An exposed strand edge offers backbone hydrogen bonds that almost any strand could make, so a binder must also match the greasy and charged side chains around it. That was the problem posed by this site on an exosporium leader peptide-containing protein from Bacillus thuringiensis, where such an edge lay near aromatic patches and scattered acidic residues.

Target sequence: MKDNKWKKHPLFDTCLIANALDPELIGPTFTPIPSITLHTGPTGVTGPTGTTGSTGPNIIQNNAIFVVPSTATIHSADMTLTALDLSVNQINGIGISASGTNQISLQSNSLYYISYMLRIAISTPTTASVDFCELAPFLNNGITNMNSFSYKNTATSPTVGAITINGSGLLPTGAGPQLLDFRLAIQSATSGATFSIFGNRNNISIIQIM

Starting 66-residue minibinder: SEYLVRIRLQGASEHTSPELIRRHAARFVAFAERRGRRPLARDLQRFLARRFVVSLDDVTVTITEL

The two are predicted to dock like this:
């Protein structure tokens, strides 16, 4: 609980030896999704309910699917991460909800499994270099360790190349309101470049585990 | 080239860790090197401030080529 005594971390003082090797190219191998995704409720029966009095509690595993709407504009400057608008595809239970145009409200003191796939097309008014695209989930305005990258060399005007960025992980939530958003960056060496993205067939899946 | 990077950062969210800060810094250096550019401390400072959502005054970076 010491780490939760403060709303913000006090001070980090750290160092590293760095070179041309991108550490994201040496990521952990991810195991298959746990089999517990088919929770049907607590042990016992969902037997005949309602006729013997009040309906017995069903343990509803909160889950949801969000999508990125079809169009967004991203400005490439200093690897800037821009929050994506989200639309609800499906929500089950009350522990996950849309908040504003780009946020997802989660229950406090919980554990969620998050899996996302963003398939986008990138266009630009002029030919521009694209070093990478990054999708980074943020919780309460703090970057999580579930960010992912996809690499592309060039976006040509007006032609659009498609890319896919996917990632997954476990996200514990802390005390108080918990607001999740998904931020995208397109990193370019071309100064002042802007990119339009067109979301097609994307999926942000959220399952409350605990 | 190899670089010794020293980072002081404050005011980030409770999800932040020294390991996460180092991973983002390493990525910044790797991209600069792959594009034939010298990683500049001011640029890394701005990069980290934006990613960790803190002011520039909350981030101090030094980079020494080894």
């Amino acid at each position: 609980m010491k780490d939760n005594k403060w709303k913000k971390h006090p001070l980090f003082d750290t160092c590293l030896i760095a070179n041309a090797l991108d550490p994201e190219l040496i990521g952990p191998t991810f195991t298959p999704i746990p089999s517990i995704t088919l929770h049907t409720g607590p042990t016992g029966v969902t037997g005949p309910t309602g006729t013997t009095g009040s309906t017995g509690p069903n343990i509803i595993q909160n889950n949801a699917i969000f999508v990125v709407p079809s169009t967004a504009t991203i400005h490439s400057a200093d690897m800037t991460l821009t929050a994506l608008d989200l639309s609800v595809n499906q929500i089950n239970g009350i522990g996950i909800s849309a908040s504003g145009t780009n946020q997802i409200s989660l229950q406090s003191n919980s554990l969620y499994y998050i899996s996302y796939m963003l398939r986008i097309a990138i266009s630009t008014p002029t030919t521009a270099s694209v070093d990478f695209c990054e999708l980074a989930p943020f919780l309460n305005n703090g970057i999580t360790n579930m960010n992912s990258f996809s690499y592309k060399n060039t976006a040509t005007s007006p032609t659009v190349g498609a890319i896919t960025i996917n990632g997954s992980g476990l996200l514990p939530t802390g005390a108080g309101p918990q607001l999740l958003d998904f931020r995208l960056a397109i990193q370019s060496a071309t100064s002042g470049a802007t990119f339009s993205i067109f979301g097609n067939r994307n999926n942000i899946s959220i399952i409350q585990i605990m | 080239s190899e670089y010794l990077v020293r980072i002081r950062l404050q005011g980030a969210s409770e999800h932040t860790s020294p390991e996460l800060i180092r991973r983002h810094a390493a990525r910044f250096v790797a991209f600069a090197e792959r594009r034939g550019r010298r990683p500049l401390a001011r640029d890394l400072q701005r990069f980290l401030a934006r990613r960790f959502v803190v002011s520039l005054d909350d981030v101090t970076v030094t980079i020494t080529e080894l």

All structures and effects on binding described here were computed, and none was measured. In the starting design, the binder's first strand paired with target residues F12 to A18, while its two helices covered the surface around target D22, M79 and F132. Each round introduced several binder mutations into the parent, the best design up to that point.

## Round 1

The predicted binding outcome for P18E, H24Q and T60E, compared with the parent, was a gain. In helix 1, E18 kept the proline's contact with target F12 and also reached T14. Q24, whose amide can both donate and accept hydrogen bonds, bonded to target N147, which the histidine had only grazed. On strand 2, E60 found target W6, and elsewhere binder R27 also bonded to target N147. A richer polar network plausibly helped, though no mutation was tested alone. This variant became the parent.

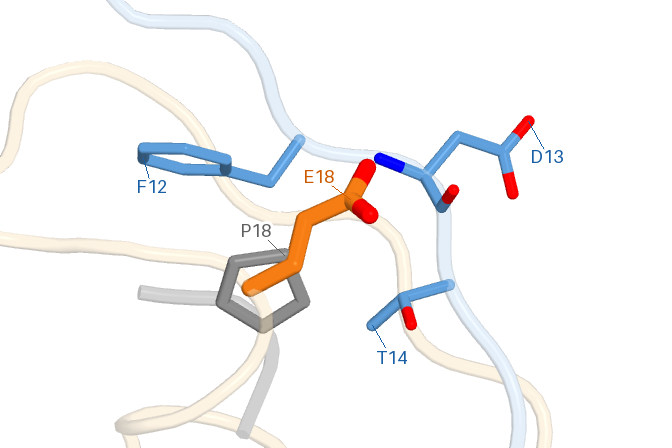
P18E beside target F12, D13 and T14, with the old side chain gray, the new one orange and target residues blue. Each close-up shows one of several predicted models, with close polar atoms joined by dashes; only those that persist from model to model count as bonds in the text.

## Round 2

In the R6T, E18D and D57E variant, predicted recognition of the target was poorer. The shorter D18 kept target T14 but lost F12. T6 settled against target C15 on the paired strand, and loop residue 57 stayed marginal. Losing the phenylalanine contact was one possible cost, but the other mutations could equally have been responsible.

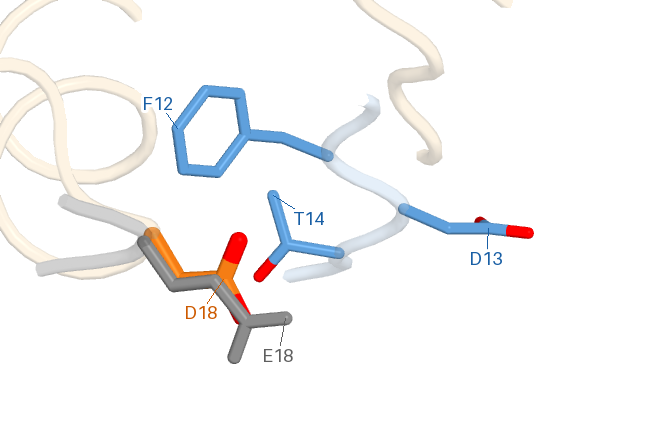
E18D with target F12, D13 and T14.

## Round 3

Relative to the parent, L9V, A12S, R23Y and A30Y made the predicted interaction far weaker. No reliable complex emerged, leaving only the old contacts to reason from. Binder L9 had paired its backbone with target F12, R23 had formed a salt bridge with target E24, and A12 had been peripheral. Binder A30 had sat against target A20 and D22, where a tyrosine may have been too bulky.

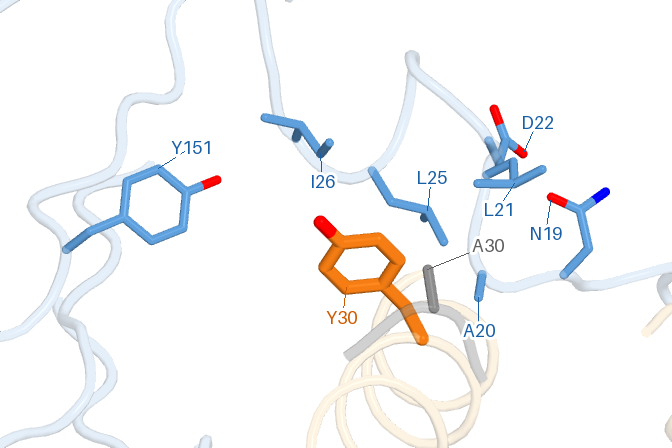
A30Y amid target N19, A20, L21, D22 and L25.

## Round 4

The modelled interaction of the R8Q, G11N and R22V variant lost strength against the parent. Q8 replaced a salt bridge to target D13 with a neutral hydrogen bond. N11 lost the glycine's backbone bond to target P10. V22, short and nonpolar, retained target L16 but gave up the arginine's hydrogen bond to T14. Each mutation thus weakened or removed a polar link along the target strand.

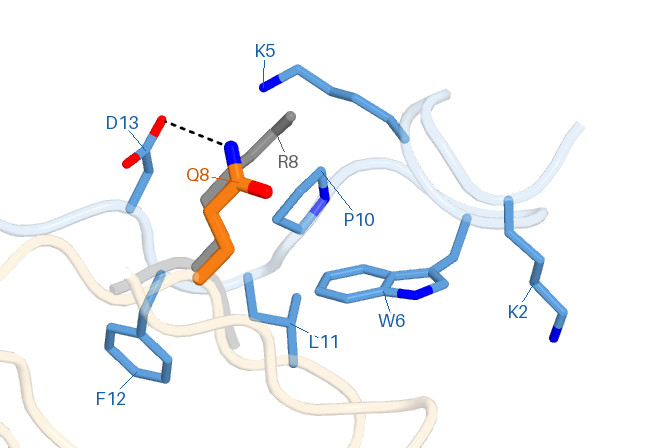
R8Q near target W6, L11 and D13.

## Round 5

For R27L, F31E and D57T, the computed outcome was a loss in binding. Leucine at 27 touched target M79 and F149 but could not reproduce the arginine's salt bridge to D22 or its hydrogen bonds to N147. The bond from binder Q24 to target N147 also disappeared. E31 put a charge against the hydrophobic target residues M79 and F132, probably a poor exchange for an aromatic ring. Binder position 57 remained on the fringe.

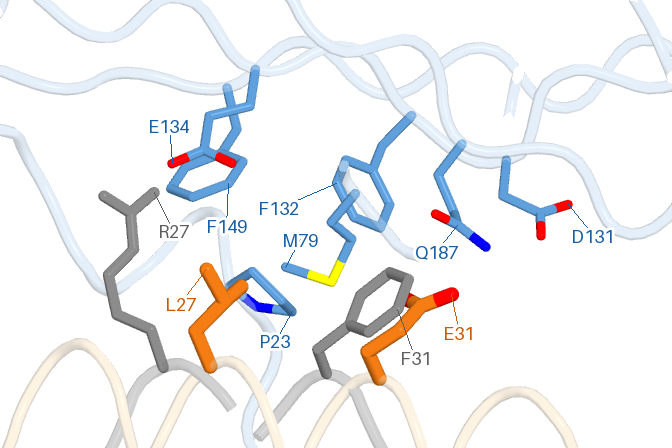
R27L and F31E with target P23, M79, F132 and F149.

## Round 6

With G11I, R23M, A26L and R51F, recognition was predicted to be much poorer, and the binder could not be placed with confidence. The mutations removed the arginines that had formed salt bridges with target E24 and E134. They also added bulk where binder G11 and A26 had met target P10 and P23. Either lost charge pairing or crowding could have contributed.

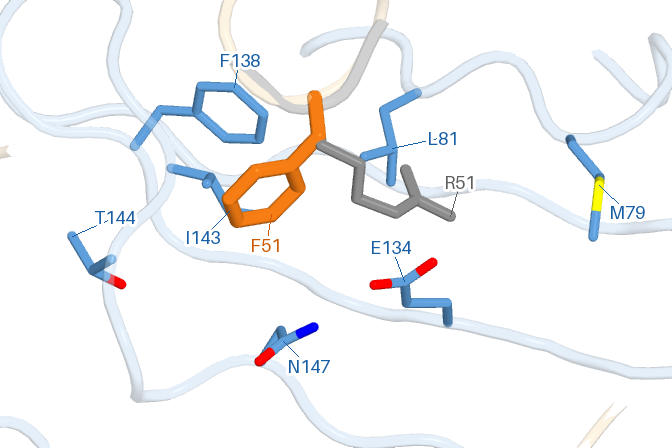
R51F laid onto the parent's pose, near target L81, E134 and I143.

## Round 7

Together, I7A, Q10L, R51S and L66N greatly weakened the expected interaction. The resulting placement was too uncertain to interpret. In the parent, Q10 had hydrogen-bonded to the backbone of target K5, K7 and K8, which a leucine side chain cannot do. Serine lacked the reach and charge that binder R51 had offered target E134. The other mutations removed hydrophobic bulk from binder I7, paired with target T14, and from L66, which had touched target I17.

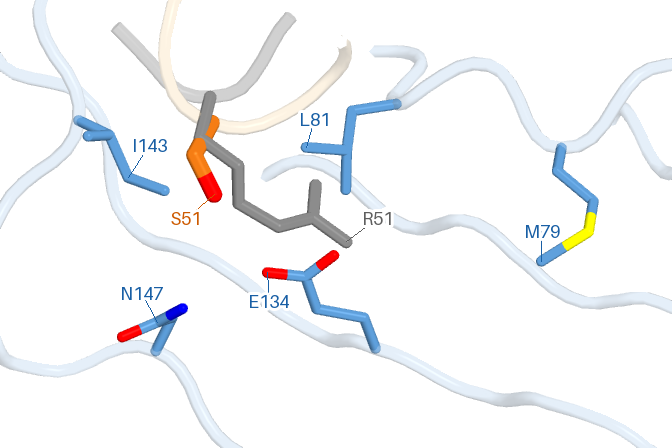
R51S with target L81, E134 and I143.

## Round 8

The G11N, Q24T and V29L variant fell below the parent in predicted strength. As in round 4, N11 lost the backbone bond to target P10, suggesting that this loop benefited from glycine's conformational freedom. The shorter T24 no longer reached target N147. L29, although larger than valine, only brushed target A18 and lost N19. A new contact between binder F47 and target F132 evidently did not compensate.

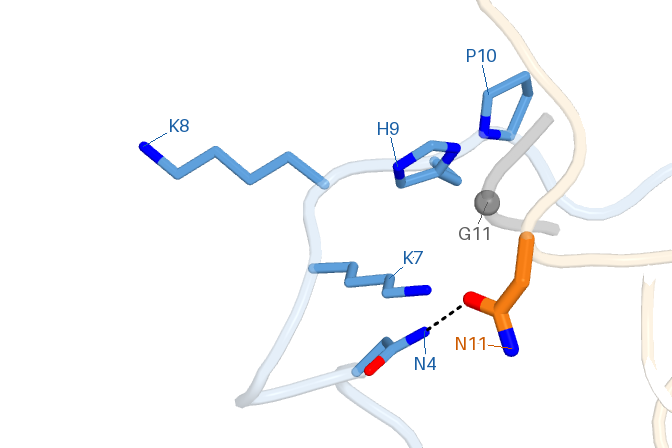
G11N beside target K8, H9 and P10.

## Round 9

The predicted result of R8I, A12V, E18K and D58Y was a large loss, with no trustworthy binding geometry. Binder R8 and D58 had formed salt bridges with target D13 and K8, respectively, and neither replacement carried a charge. E18K also reversed a charge beside target F12 and T14, while A12V enlarged a peripheral loop residue. The lost charge pairs offered a reasonable, unproven explanation.

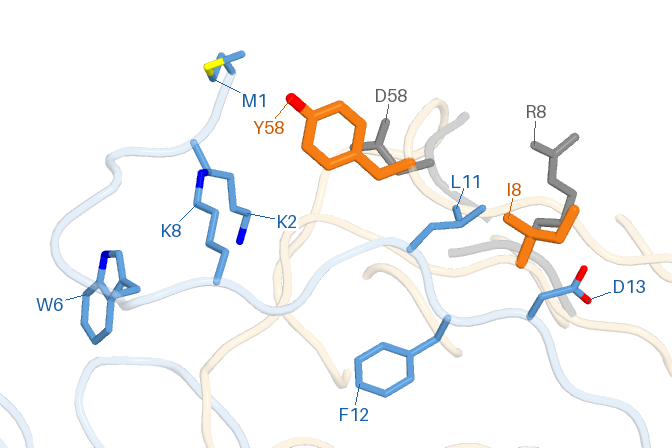
R8I and D58Y near target W6, K8 and D13.

## Round 10

In the E2S, L4Q, E18D and V59M variant, modelled recognition was intact. S2 loosened its contact with target I17, but Q4 kept that residue and added C15. M59 stayed marginal, and binder E60 gained a salt bridge to target K5. D18 again lost target F12, so that loss was either tolerable or offset here, which weakened the case against it in round 2. With no advantage predicted, the parent was retained.

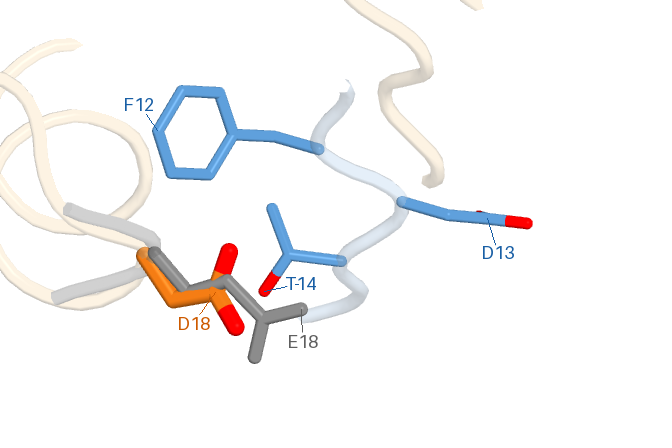
E18D alongside target F12, D13 and T14.

## Round 11

Compared with the parent, Y3W, R22Y, F52M and D58E made the computed interaction much weaker. No dependable pose was found. Binder R22 had lain along target T14 to L16, where a rigid tyrosine might have fitted less well. The other exchanges were milder, affecting binder residues that had met target A18, I143 and K8, and the old contacts did not single out a cause.

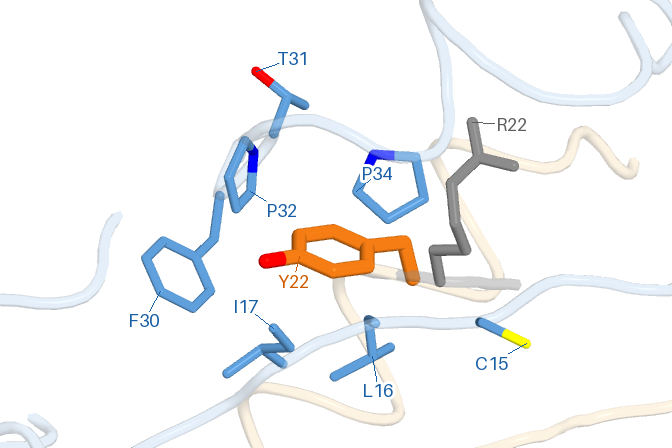
R22Y near target C15, L16 and I17.

## Round 12

The S13G, T16A, F28Y and R46Y variant gained greatly in predicted strength over the parent. Neither binder F28 nor R46 had made a steady contact. Now Y28, in helix 1, lay against target M79 and F132, and Y46, in helix 2, met target D78. Tyrosine may have suited this mixed surface because it combines a ring with a polar tip. In the loop, A16 kept target F12 and G13 made no lasting contact.

Elsewhere, binder Q24 added a hydrogen bond to target N145, F31 reached target F149, and R35 bonded to the backbone of target D131. The salt bridge from binder R23 to target E24 vanished, so it was apparently dispensable. The credit belonged to the mutations as a set, and all were carried into the new parent.

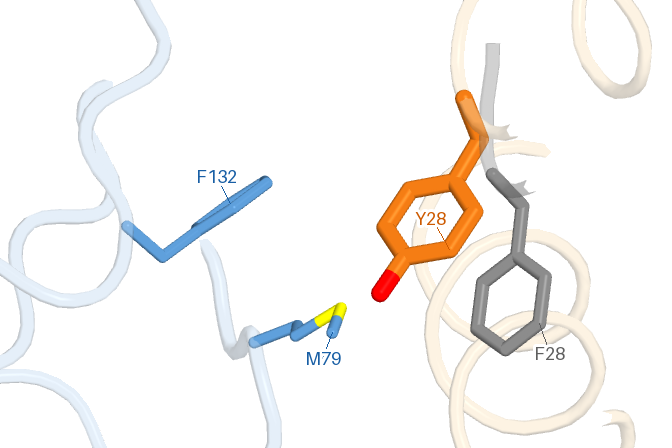
F28Y with target M79 and F132.

## Round 13

Against this parent, R23Y, F31V, R37Q and V59S brought a large predicted loss and no credible complex. Binder F31 had nestled among target F132, F149 and Y151, an aromatic cluster that valine would probably underfill. R37Q removed the charge that had paired with target D131. Binder R23 had touched target N145, whereas V59 had contributed little contact.

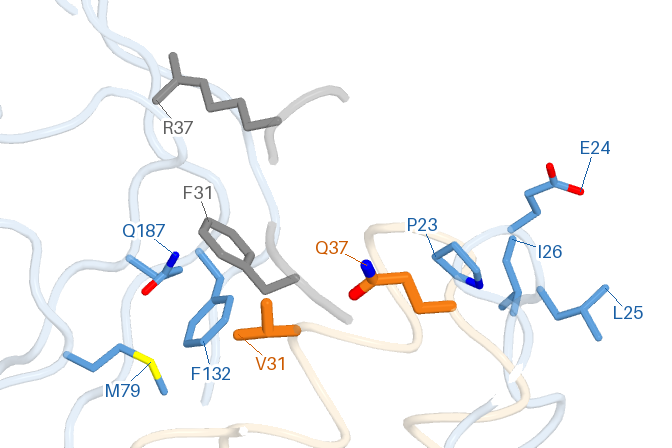
F31V and R37Q near target P23, M79 and F132.

## Round 14

Predicted recognition was far poorer with G11N, A12V, E18A and A30Q. N11 once more lost the bond to target P10, and neighboring binder Q10 lost its bonds to the backbone of target K5, K7 and K8. V12 reached target F12, but A18 largely withdrew from target F12 and T14. Q30 met target L25 in place of A20, L21 and D22, suggesting that it did not fit the alanine's niche.

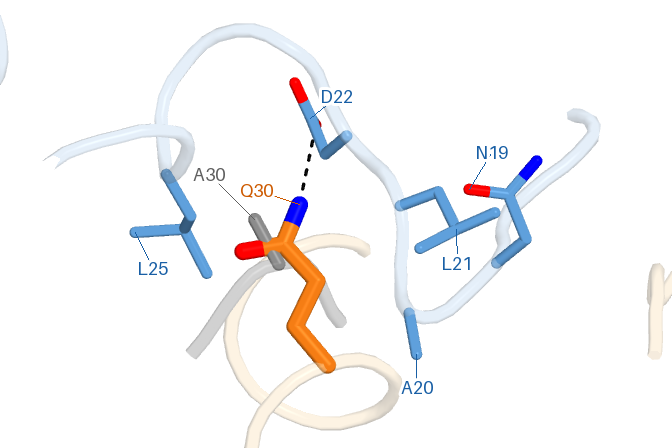
A30Q among target A20, L21, D22 and L25.

## Round 15

Relative to the parent, E2Q, V29L, Y46Q and T62Q made the modelled interaction far weaker. The binder shifted, and its L9 lost backbone pairing with target F12. Q2 left target I17, L29 left target A18 and N19, and Q46 left target D78, while Q62 picked up target W6. Leucine at 29 had also made less contact than valine in round 8, although here the shift blurred cause and effect.

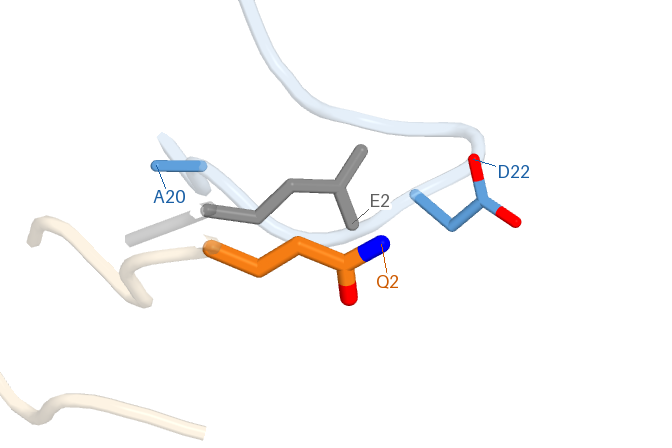
E2Q with the old binder laid onto the new pose, near target A20 and D22.

## Round 16

The Y3W, H15Y, V29K and R35N variant lost much of the parent's expected strength. W3 preserved backbone pairing with target A18, and Y15 still touched target G142. K29, however, traded target A18 and N19 for L21. N35 kept target Y151 but appeared too short for the arginine's bonds to the backbone of V130 and D131. Binder R8 also lost its salt bridge to target D13, so the disturbance extended beyond the mutated sites.

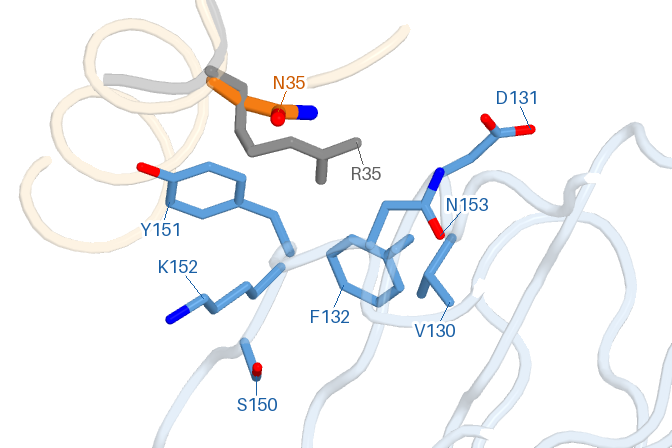
R35N with target V130, D131, Y151 and N153.

## Round 17

The computed outcome for L9M, Q24T, A30Q and V53T was a large loss in binding, and the pose was left unresolved. Q24T shortened the side chain that had bonded to target N145 and N147, and A30Q again enlarged a close-fitting alanine. Both had appeared in earlier variants predicted to be weaker, though never alone. Binder L9 and V53 had met target F12 and N141, so their replacement could also have mattered.

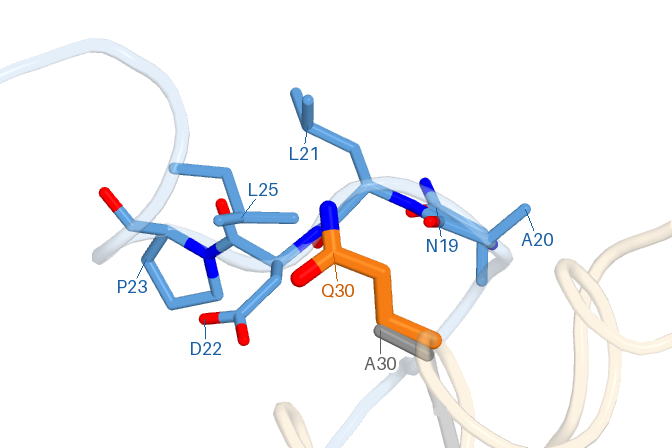
A30Q laid onto the parent's pose, beside target A20, L21 and D22.

## Round 18

In the E2Q, H15N and Y28F variant, recognition was predicted to be far poorer, with no convincing placement. Binder E2 had touched target I17, and H15 had touched target G142. Y28F removed the hydroxyl from the ring lying against target M79 and F132. Yet earlier designs had adopted a pose with F28, so the contacts did not explain such a large effect.

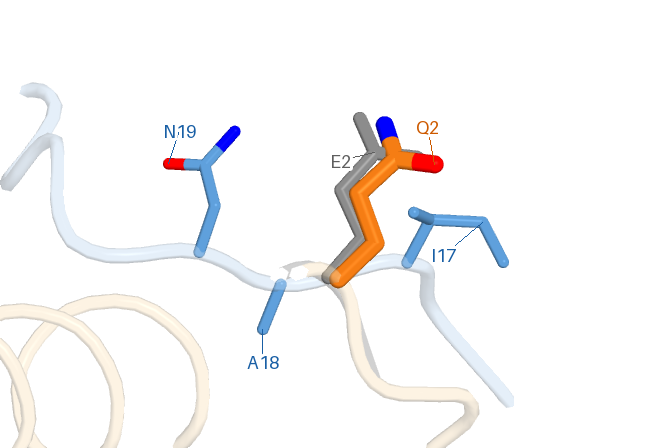
E2Q laid onto the parent's pose, near target I17, A18 and N19.

## What this target wants

The best design was the round 12 variant, carrying S13G, T16A, P18E, H24Q, F28Y, R46Y and T60E. Its modelled interface was confident, and its predicted binding was far better than that of the starting design.

Final sequence: SEYLVRIRLQGAGEHASEELIRRQAARYVAFAERRGRRPLARDLQYFLARRFVVSLDDVEVTITEL

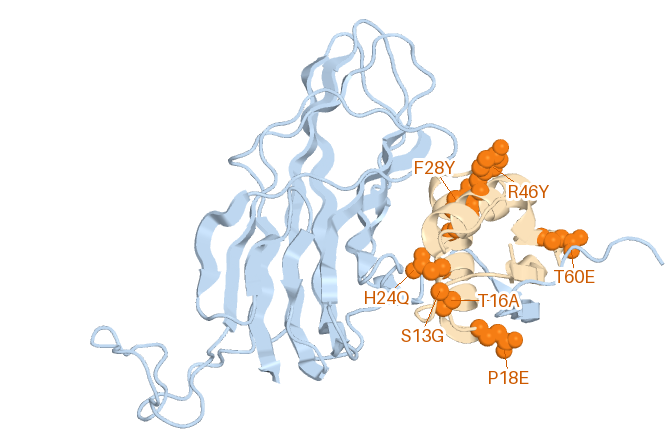
The final complex, with the target pale blue, the binder pale orange and side chains that differ from the start shown as orange spheres.

Because mutations always came in groups, the preferences at individual positions remained inferences. The predictions favored a binder strand paired with the target edge through positions 3, 5, 7 and 9, followed by glutamine at 10 and glycine at 11 to engage the target's N-terminal loop. They favored aromatic rings at binder positions 28, 31 and 47 around target M79, F132 and F149, with tyrosine at 46 beside target D78.

Around that core, the predictions favored polar side chains matched to their partners. Binder R8, R27, R37 and R51 paired with target D13, D22, D131 and E134, respectively, and binder D58 with target K8. Binder R22, Q24 and R35 hydrogen-bonded to target T14, N145 and N147, and the V130 to D131 backbone, respectively. The changes to avoid, by these predictions, were shortening or neutralizing those side chains, replacing the ring at 31 with a small or charged group, and adding bulk at G11, V29 or A30.